Scientist: The starting design is a 64-residue minibinder against GldH, a gliding motility lipoprotein from Bacteroidaceae.

The target sequence is: MKSLLRNSLFCLFGACLMAACNENTVYHSYQSLPNEGWGKSDTLSFQCPVTDSIPGTLRLFAEVRNRSEYPYRNLYLFIHENLLDSTVWRTDTIAVNLADSTGRWTGNGWGSIYQTAVFVKSVRPLHPGNYTVKIVHGMQDEKLTGLNDVGIRIEKQGE

The starting binder is: MTEDEKDQAMIDIVLELAEEHMKQMAKDPKKYGGSDKEEKYMVALSALTNELEDRIYFRALAAQ

Predicted starting complex, target first:
């Protein structure tokens, strides 16, 4: 009796987990930044596999987690990616607003960290492959303090 | 001047404008940071570079 109920609970729990998964998410990852700061020449690199034999359009988002001590209202990013064709690099210049004009953090807060997502672009890869997204900050600081994590989210665009 | 050379020259100018804008913002980030106008400016520059890069790439692909 207890083993049948436990097995049924595991099956239901597994089904709930699969139903809760975002089927459109192709890649979602964060890299932690050191407390002493994100160096101006430090490139964050994300390896993003695309396995569909006929890839659809993908939506690329940059995600930023700032701490309350981040000294600016915005964050500039350079994003370099080869999502169209793994042999051809393209550059995006992105401004991320982390606070409103009054200085209040606008990201989703959890603890002392605020999360912001910004849409970068849509791209349809020409082939399946292992693609790369690189991010470097565009602020003038040699070491940019106050950021906890920077990440990438890639989603399938609906048909 | 070829079409690729024209497109590349525009890309180079747009990237120079973006870099100069970021340098100006860094001189007084409280004055320029977080404004809707500044965000739209950067989005427009990125959209221009992406369009021009696409033109060069697909022109080369069509020539194969």
């Amino acid at each position: 009796m207890k083993s049948l109920l436990r097995n049924s609970l595991f099956c239901l729990f597994g089904a709930c987990l699969m139903a809760a998964c975002n089927e459109n998410t192709v890649y979602h990852s964060y890299q932690s930044l050191p407390n002493e700061g994100w160096g101006k020449s430090d490139t964050l690199s994300f390896q993003c596999p695309v396995t569909d034999s006929i890839p659809g359009t993908l939506r690329l988002f940059a995600e930023v987690r700032n701490r309350s001590e981040y000294p600016y209202r915005n964050l500039y990013l350079f994003i370099h990616e080869n999502l169209l064709d793994s042999t051809v690099w393209r550059t995006d210049t992105i401004a991320v607003n982390l606070a409103d004009s009054t200085g209040r953090w606008t990201g989703n807060g959890w603890g002392s960290i605020y999360q912001t997502a910004v849409f970068v672009k849509s791209v349809r890869p020409l082939h399946p492959g292992n693609y790369t997204v690189k991010i470097v900050h565009g602020m003038q600081d040699e070491k940019l303090t106050g950021l906890n994590d920077v990440g990438i989210r890639i989603e399938k665009q609906g048909e | 001047m070829t079409e690729d050379e024209k497109d590349q020259a525009m890309i180079d100018i747009v990237l120079e404008l973006a870099e100069e804008h970021m340098k100006q913002m860094a001189k007084d980030p409280k004055k320029y940071g977080g404004s809707d106008k500044e965000e739209k400016y950067m989005v427009a520059l990125s959209a221009l570079t992406n369009e021009l890069e696409d033109r060069i790439y697909f022109r080369a692909l069509a020539a194969q």

How does it sit on the target?

Colleague: All structures and binding effects here come from computational prediction, not laboratory measurement. The binder uses two helices and their connecting loop. On its first helix, M22 rests against target Y76, F78 and G138, and A26 against target Q140. In the loop, the backbones of K30 and G33 hydrogen-bond to target R73.

Along the second helix, E39 hydrogen-bonds to target N97, S46 to target T93, and N50 to target D92 and K121, while M42 covers target Y76, T93 and A95. Further along, E53 and D54 meet target R90, and Y57 lies against target L84, D85 and V88.

Scientist: Where does a design with M42I and S46T stand relative to the start?

Colleague: Behind it in predicted binding. Binder M42 lies across the target's strands, and S46 bonds to the backbone of target T93. With the replacements, the binder cannot be placed reliably. Both new side chains branch near the backbone, which may crowd the strand or strain the helix, but their effects cannot be separated.

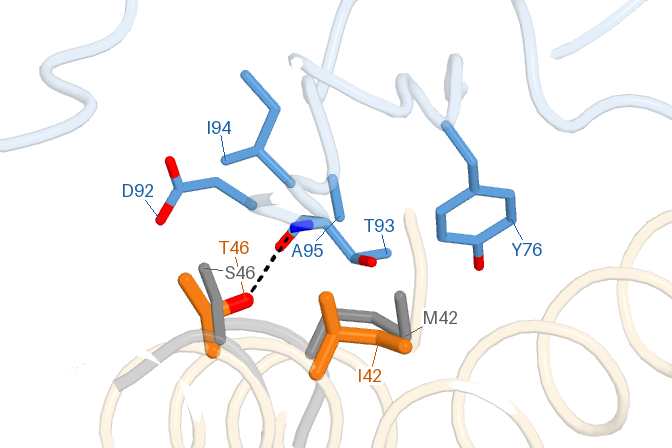
M42I and S46T are shown near target Y76, T93 and A95, with old side chains gray, new ones orange and target residues blue. Dashes in these pictures mark polar contacts in a single prediction; the text counts only contacts that most of the models share.

Scientist: Do M22Q and D54E push affinity up or down?

Colleague: Down, by prediction, and the binding position becomes uncertain. Glutamine puts a polar amide where methionine meets the rings of target Y76 and F78. Glutamate keeps the charge of binder D54, but its extra length may disturb the salt bridge to target R90. Either could be responsible.

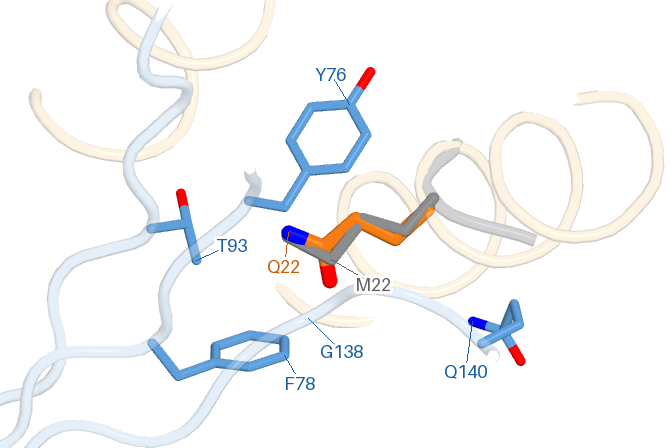
M22Q is laid onto the earlier design's pose, beside target Y76, F78 and G138.

Scientist: Would E53K bind more weakly than the current lead, or more strongly?

Colleague: More weakly, the prediction suggests. Binder E53 lies against target R90, and no dependable arrangement emerges with lysine. Repulsion between two positive side chains is a plausible reason.

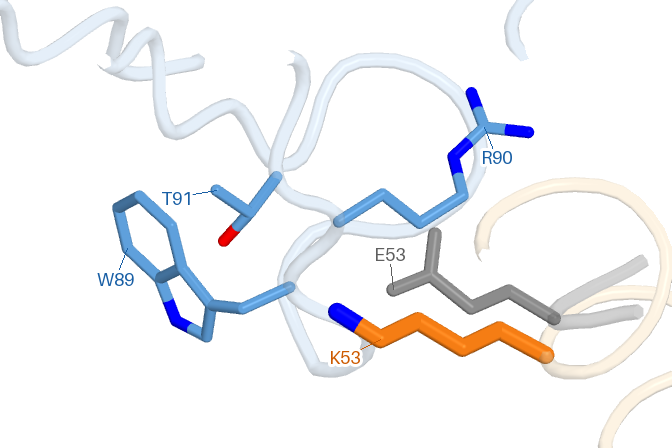
E53K is shown with target W89, R90 and T91.

Scientist: How does D54G affect the favourability of binding?

Colleague: It goes down in the model, leaving no trustworthy placement. Glycine removes the carboxylate that pairs with target R90, and it also tends to loosen helices. Both effects may contribute.

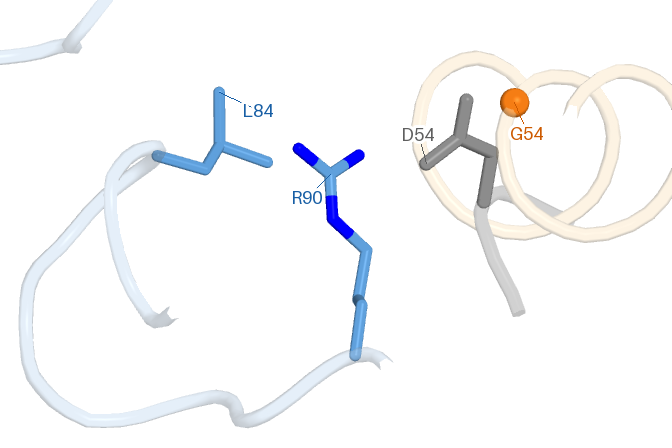
D54G is shown beside target L84 and R90.

Scientist: Where do A26Y and G34L leave us against the current lead?

Colleague: Behind, as computed, so the start remains the current lead. Binder A26 sits against target Q140, and loop residue G34 only grazes target R73 and N97. The new contacts are uncertain, but tyrosine may need more room than is available, or leucine may restrict the loop.

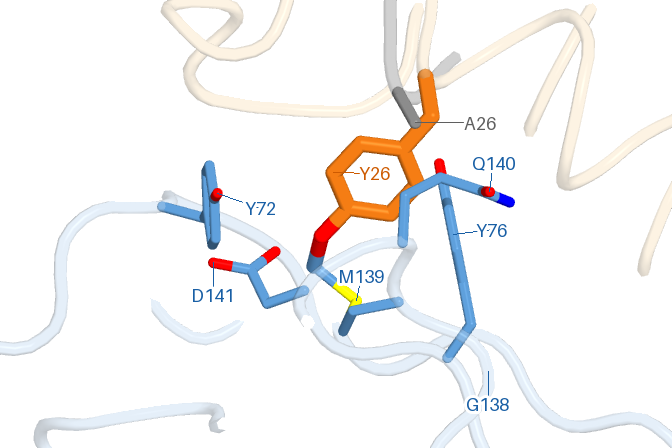
A26Y is shown among target Y72, Y76, M139 and Q140.

Scientist: Do L17M and E39Q move affinity up or down?

Colleague: Up, by a large predicted margin, and both carry forward in the current lead. Binder Q39 keeps the hydrogen bond to target N97, nestles against that residue and adds a bond to the backbone of target A95. An amide can donate hydrogen bonds as well as accept them, which may suit this strand better than a carboxylate does.

Elsewhere, the backbone of binder K31 gains a bond to target R73, while binder S46 loses its hold on target T93. Position 17 makes no lasting target contact before or after. That points toward Q39, although neither replacement is tested alone.

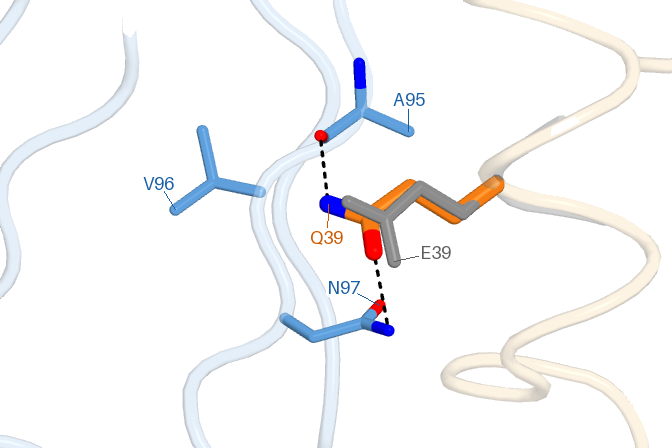
E39Q is shown with target A95, V96 and N97.

Scientist: Would S46D with E53W bind more weakly or more strongly?

Colleague: Much more weakly, the model says. In the current lead, binder S46 hydrogen-bonds to target D92. Aspartate reaches the backbone of target T93 but presses its negative charge against D92, which is probably costly. Binder W53 still leans on target R90, though without a complementary charge. A backbone bond from binder G34 to target N97 also disappears.

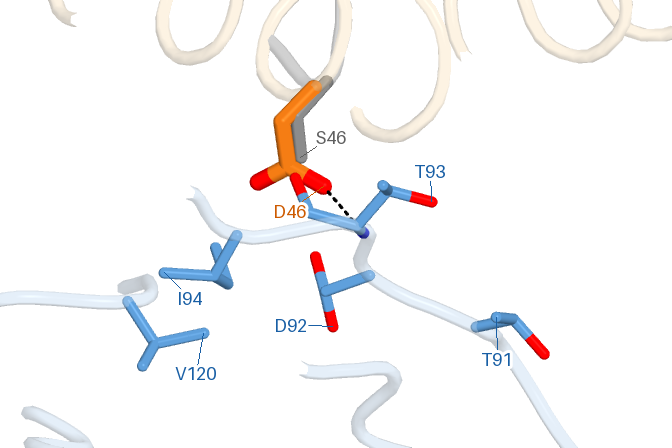
S46D is shown near target T91, D92 and T93.

Scientist: What does Q39W do to the favourability of binding?

Colleague: It falls sharply in the prediction, and the binder has no clear position. Tryptophan is bulky and lacks the amide through which glutamine can bond to target A95 and N97. This site seems to prefer a slender polar group.

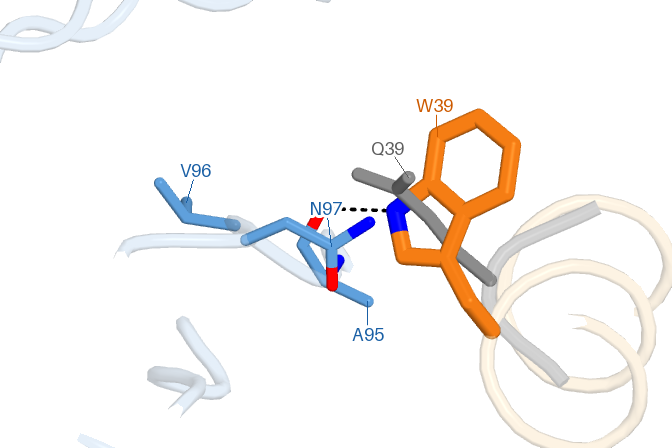
Q39W is shown beside target A95, V96 and N97.

Scientist: Where does a design with M42V and Y57S stand?

Colleague: Far behind the current lead in predicted binding, with unresolved geometry. Valine has less reach toward target Y76, T93 and A95. Serine gives up the tyrosine that covers target L84, D85, V88 and L126 and hydrogen-bonds to D85. Lost packing at either site could explain the drop.

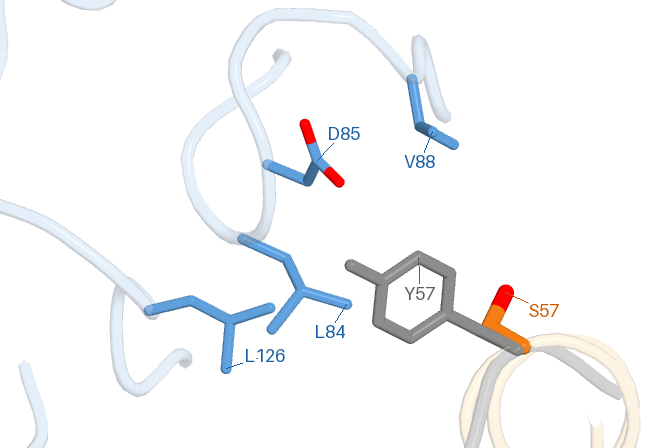
Y57S is laid onto the earlier design's pose, near target L84, D85, V88 and L126.

Scientist: Do G33T and N50Y raise or lower affinity?

Colleague: They lower predicted affinity greatly, and no reliable complex emerges. Binder G33 bonds to target R73 through its backbone, perhaps in a shape that threonine adopts poorly. Tyrosine may also be too large to reproduce the bonds from binder N50 to target D92 and K121.

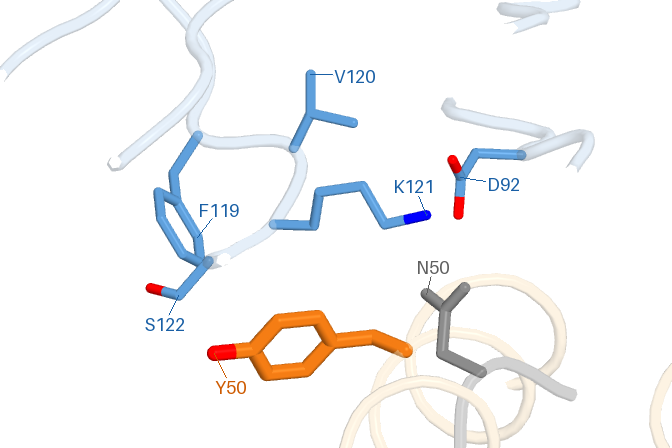
N50Y is shown with target D92, V120 and K121.

Scientist: Would P29Y with G33E be a weaker binder or a stronger one?

Colleague: Far weaker, as modelled. In the binder's loop, P29 rests against target Y72 and G33 holds target R73. The new design's placement is doubtful. Rigid proline and flexible glycine each favour particular turns, so replacing them may reshape the loop.

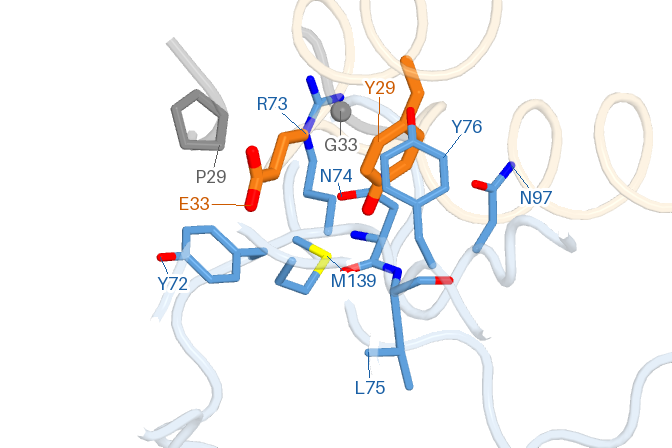
P29Y and G33E are laid onto the earlier design's pose, near target Y72, R73 and N74.

Scientist: How is the favourability of binding affected by K31W?

Colleague: It is predicted to go down. Binder K31 bonds through its backbone to target R73, whereas tryptophan lies against target Y72, Y76 and M139. Binder Y32 picks up a backbone bond to R73, binder M42 gains one to target T93, and binder S46 settles against target D92. However, binder P29 loses its contact with target Y72. With such mixed changes, the contacts do not clearly explain the decline.

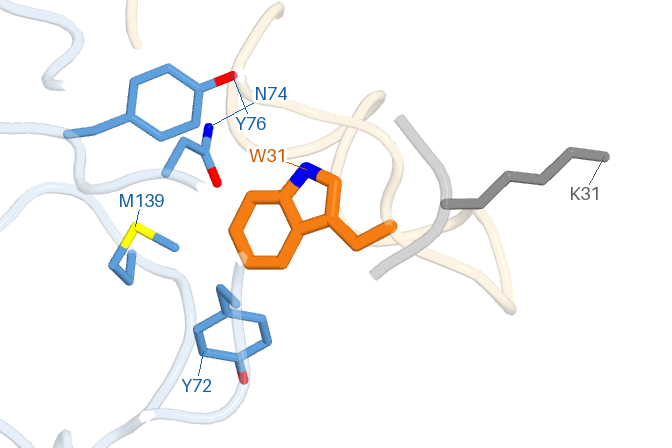
K31W is shown among target Y72, N74, Y76 and M139.

Scientist: Where does G33T with Q39I stand against the current lead?

Colleague: Far behind in the prediction, with no dependable fit. Isoleucine's side chain cannot make glutamine's hydrogen bonds to target A95 and N97, and threonine again displaces the glycine facing target R73. The cost cannot be assigned to just one.

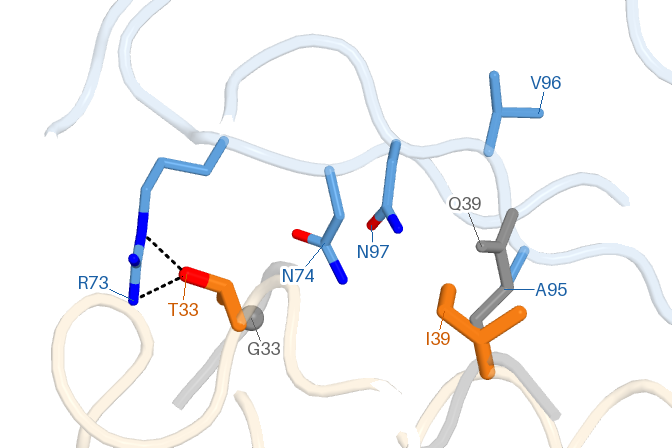
Q39I and G33T are shown with target R73, A95 and N97.

Scientist: Does A18Q push affinity up or down?

Colleague: Up, according to the model, so it joins L17M and E39Q in the current lead. Alanine on the binder's first helix makes no persistent target contact, while glutamine reaches target T93. That extra reach plausibly helps, even though binder E53 stops resting against target R90.

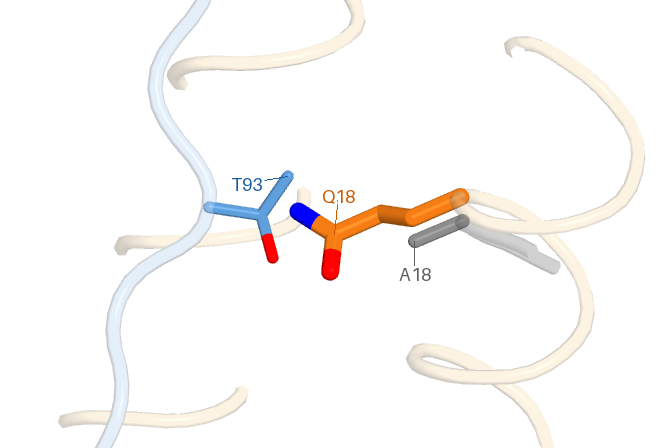
A18Q is shown beside target T93.

Scientist: Would G33Y with E38Y bind more weakly or more strongly?

Colleague: Much more weakly is the expectation. Binder E38, on the second helix, lies against target Y76 and hydrogen-bonds to it, while binder G33 bonds to target R73. The new arrangement is too uncertain to read, but large rings could crowd this region or distort the loop.

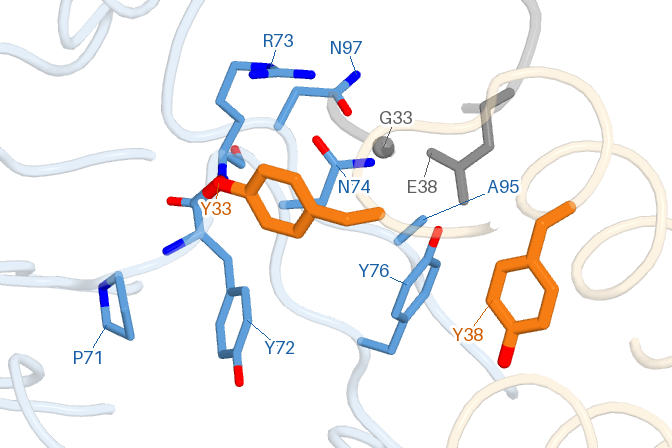
G33Y and E38Y are shown near target R73, N74 and Y76.

Scientist: What happens to the favourability of binding with V43S?

Colleague: It goes up in the prediction, and the replacement is kept in the current lead. Neither valine nor serine at this second-helix position touches the target consistently, so the effect appears indirect. Binder S46 switches its hydrogen bond from target D92 to the backbone of target T93. Binder E53 returns to target R90 and adds a backbone hydrogen bond with it. The helix may sit differently, though the contacts do not show why.

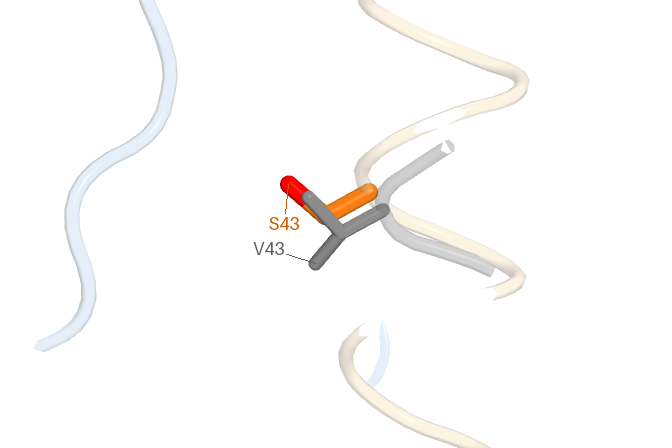
V43S is shown with no target residue close enough to draw.

Scientist: Where does E53W alone stand relative to the current lead?

Colleague: Behind it in computed binding. Binder E53 now has a salt bridge and a backbone hydrogen bond with target R90. Tryptophan lies against target V88 and R90 but makes neither bond. The added packing, including binder S46 against target D92, apparently does not compensate.

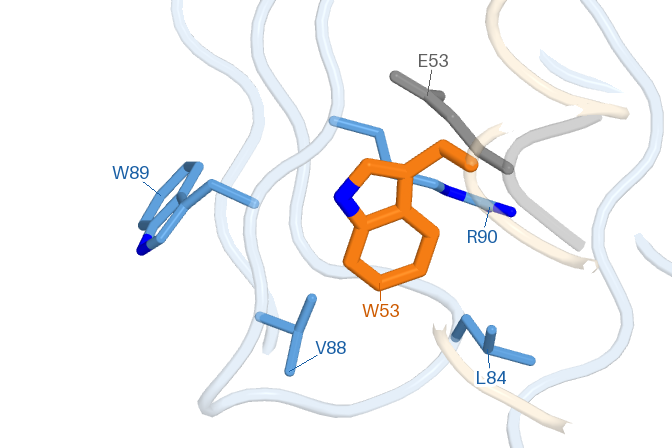
E53W is shown with target L84, V88, W89 and R90.

Scientist: Which design comes out best overall?

Colleague: The one carrying L17M, A18Q, E39Q and V43S. It is predicted to bind far better than the start, with a confidently modelled interface in which binder Q18 hydrogen-bonds to the backbone of target T93.

Its sequence is: MTEDEKDQAMIDIVLEMQEEHMKQMAKDPKKYGGSDKEQKYMSALSALTNELEDRIYFRALAAQ

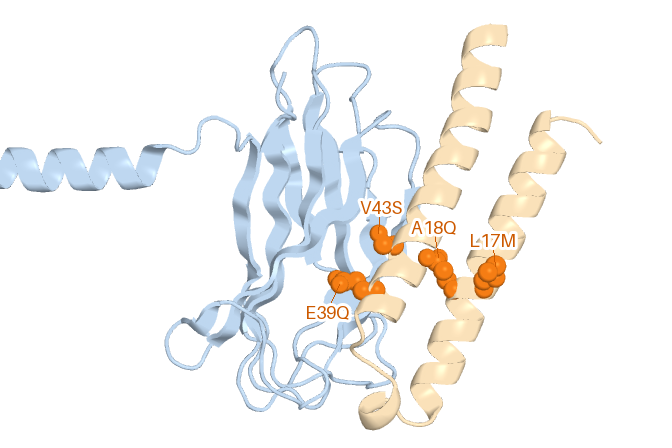
The final complex shows the target in pale blue and the binder in pale orange, with side chains that differ from the start as orange spheres.

Scientist: So what does this target want from a binder?

Colleague: The predictions favor neutral hydrogen-bonding side chains along the target strand from D92 to N97, supplied by binder Q18, Q39, S46 and N50. Target R90 is best matched by acidic residues at binder 53 and 54. Packing comes from binder M22 over target Y76 and F78, binder M42 over target T93 and A95, and binder Y57 in the patch around target L84. Binder E38 bonds to target Y76, and a loop retaining P29, K31 and G33 meets target Y72 and R73. Away from direct contact, serine is preferred to valine at binder 43.

The predictions disfavor tryptophan at binder 31, 39 or 53, lysine at 53 and glycine at 54. They also caution against an acid facing target D92, branched residues at binder 42 and replacing binder G33, although that evidence comes only from paired replacements.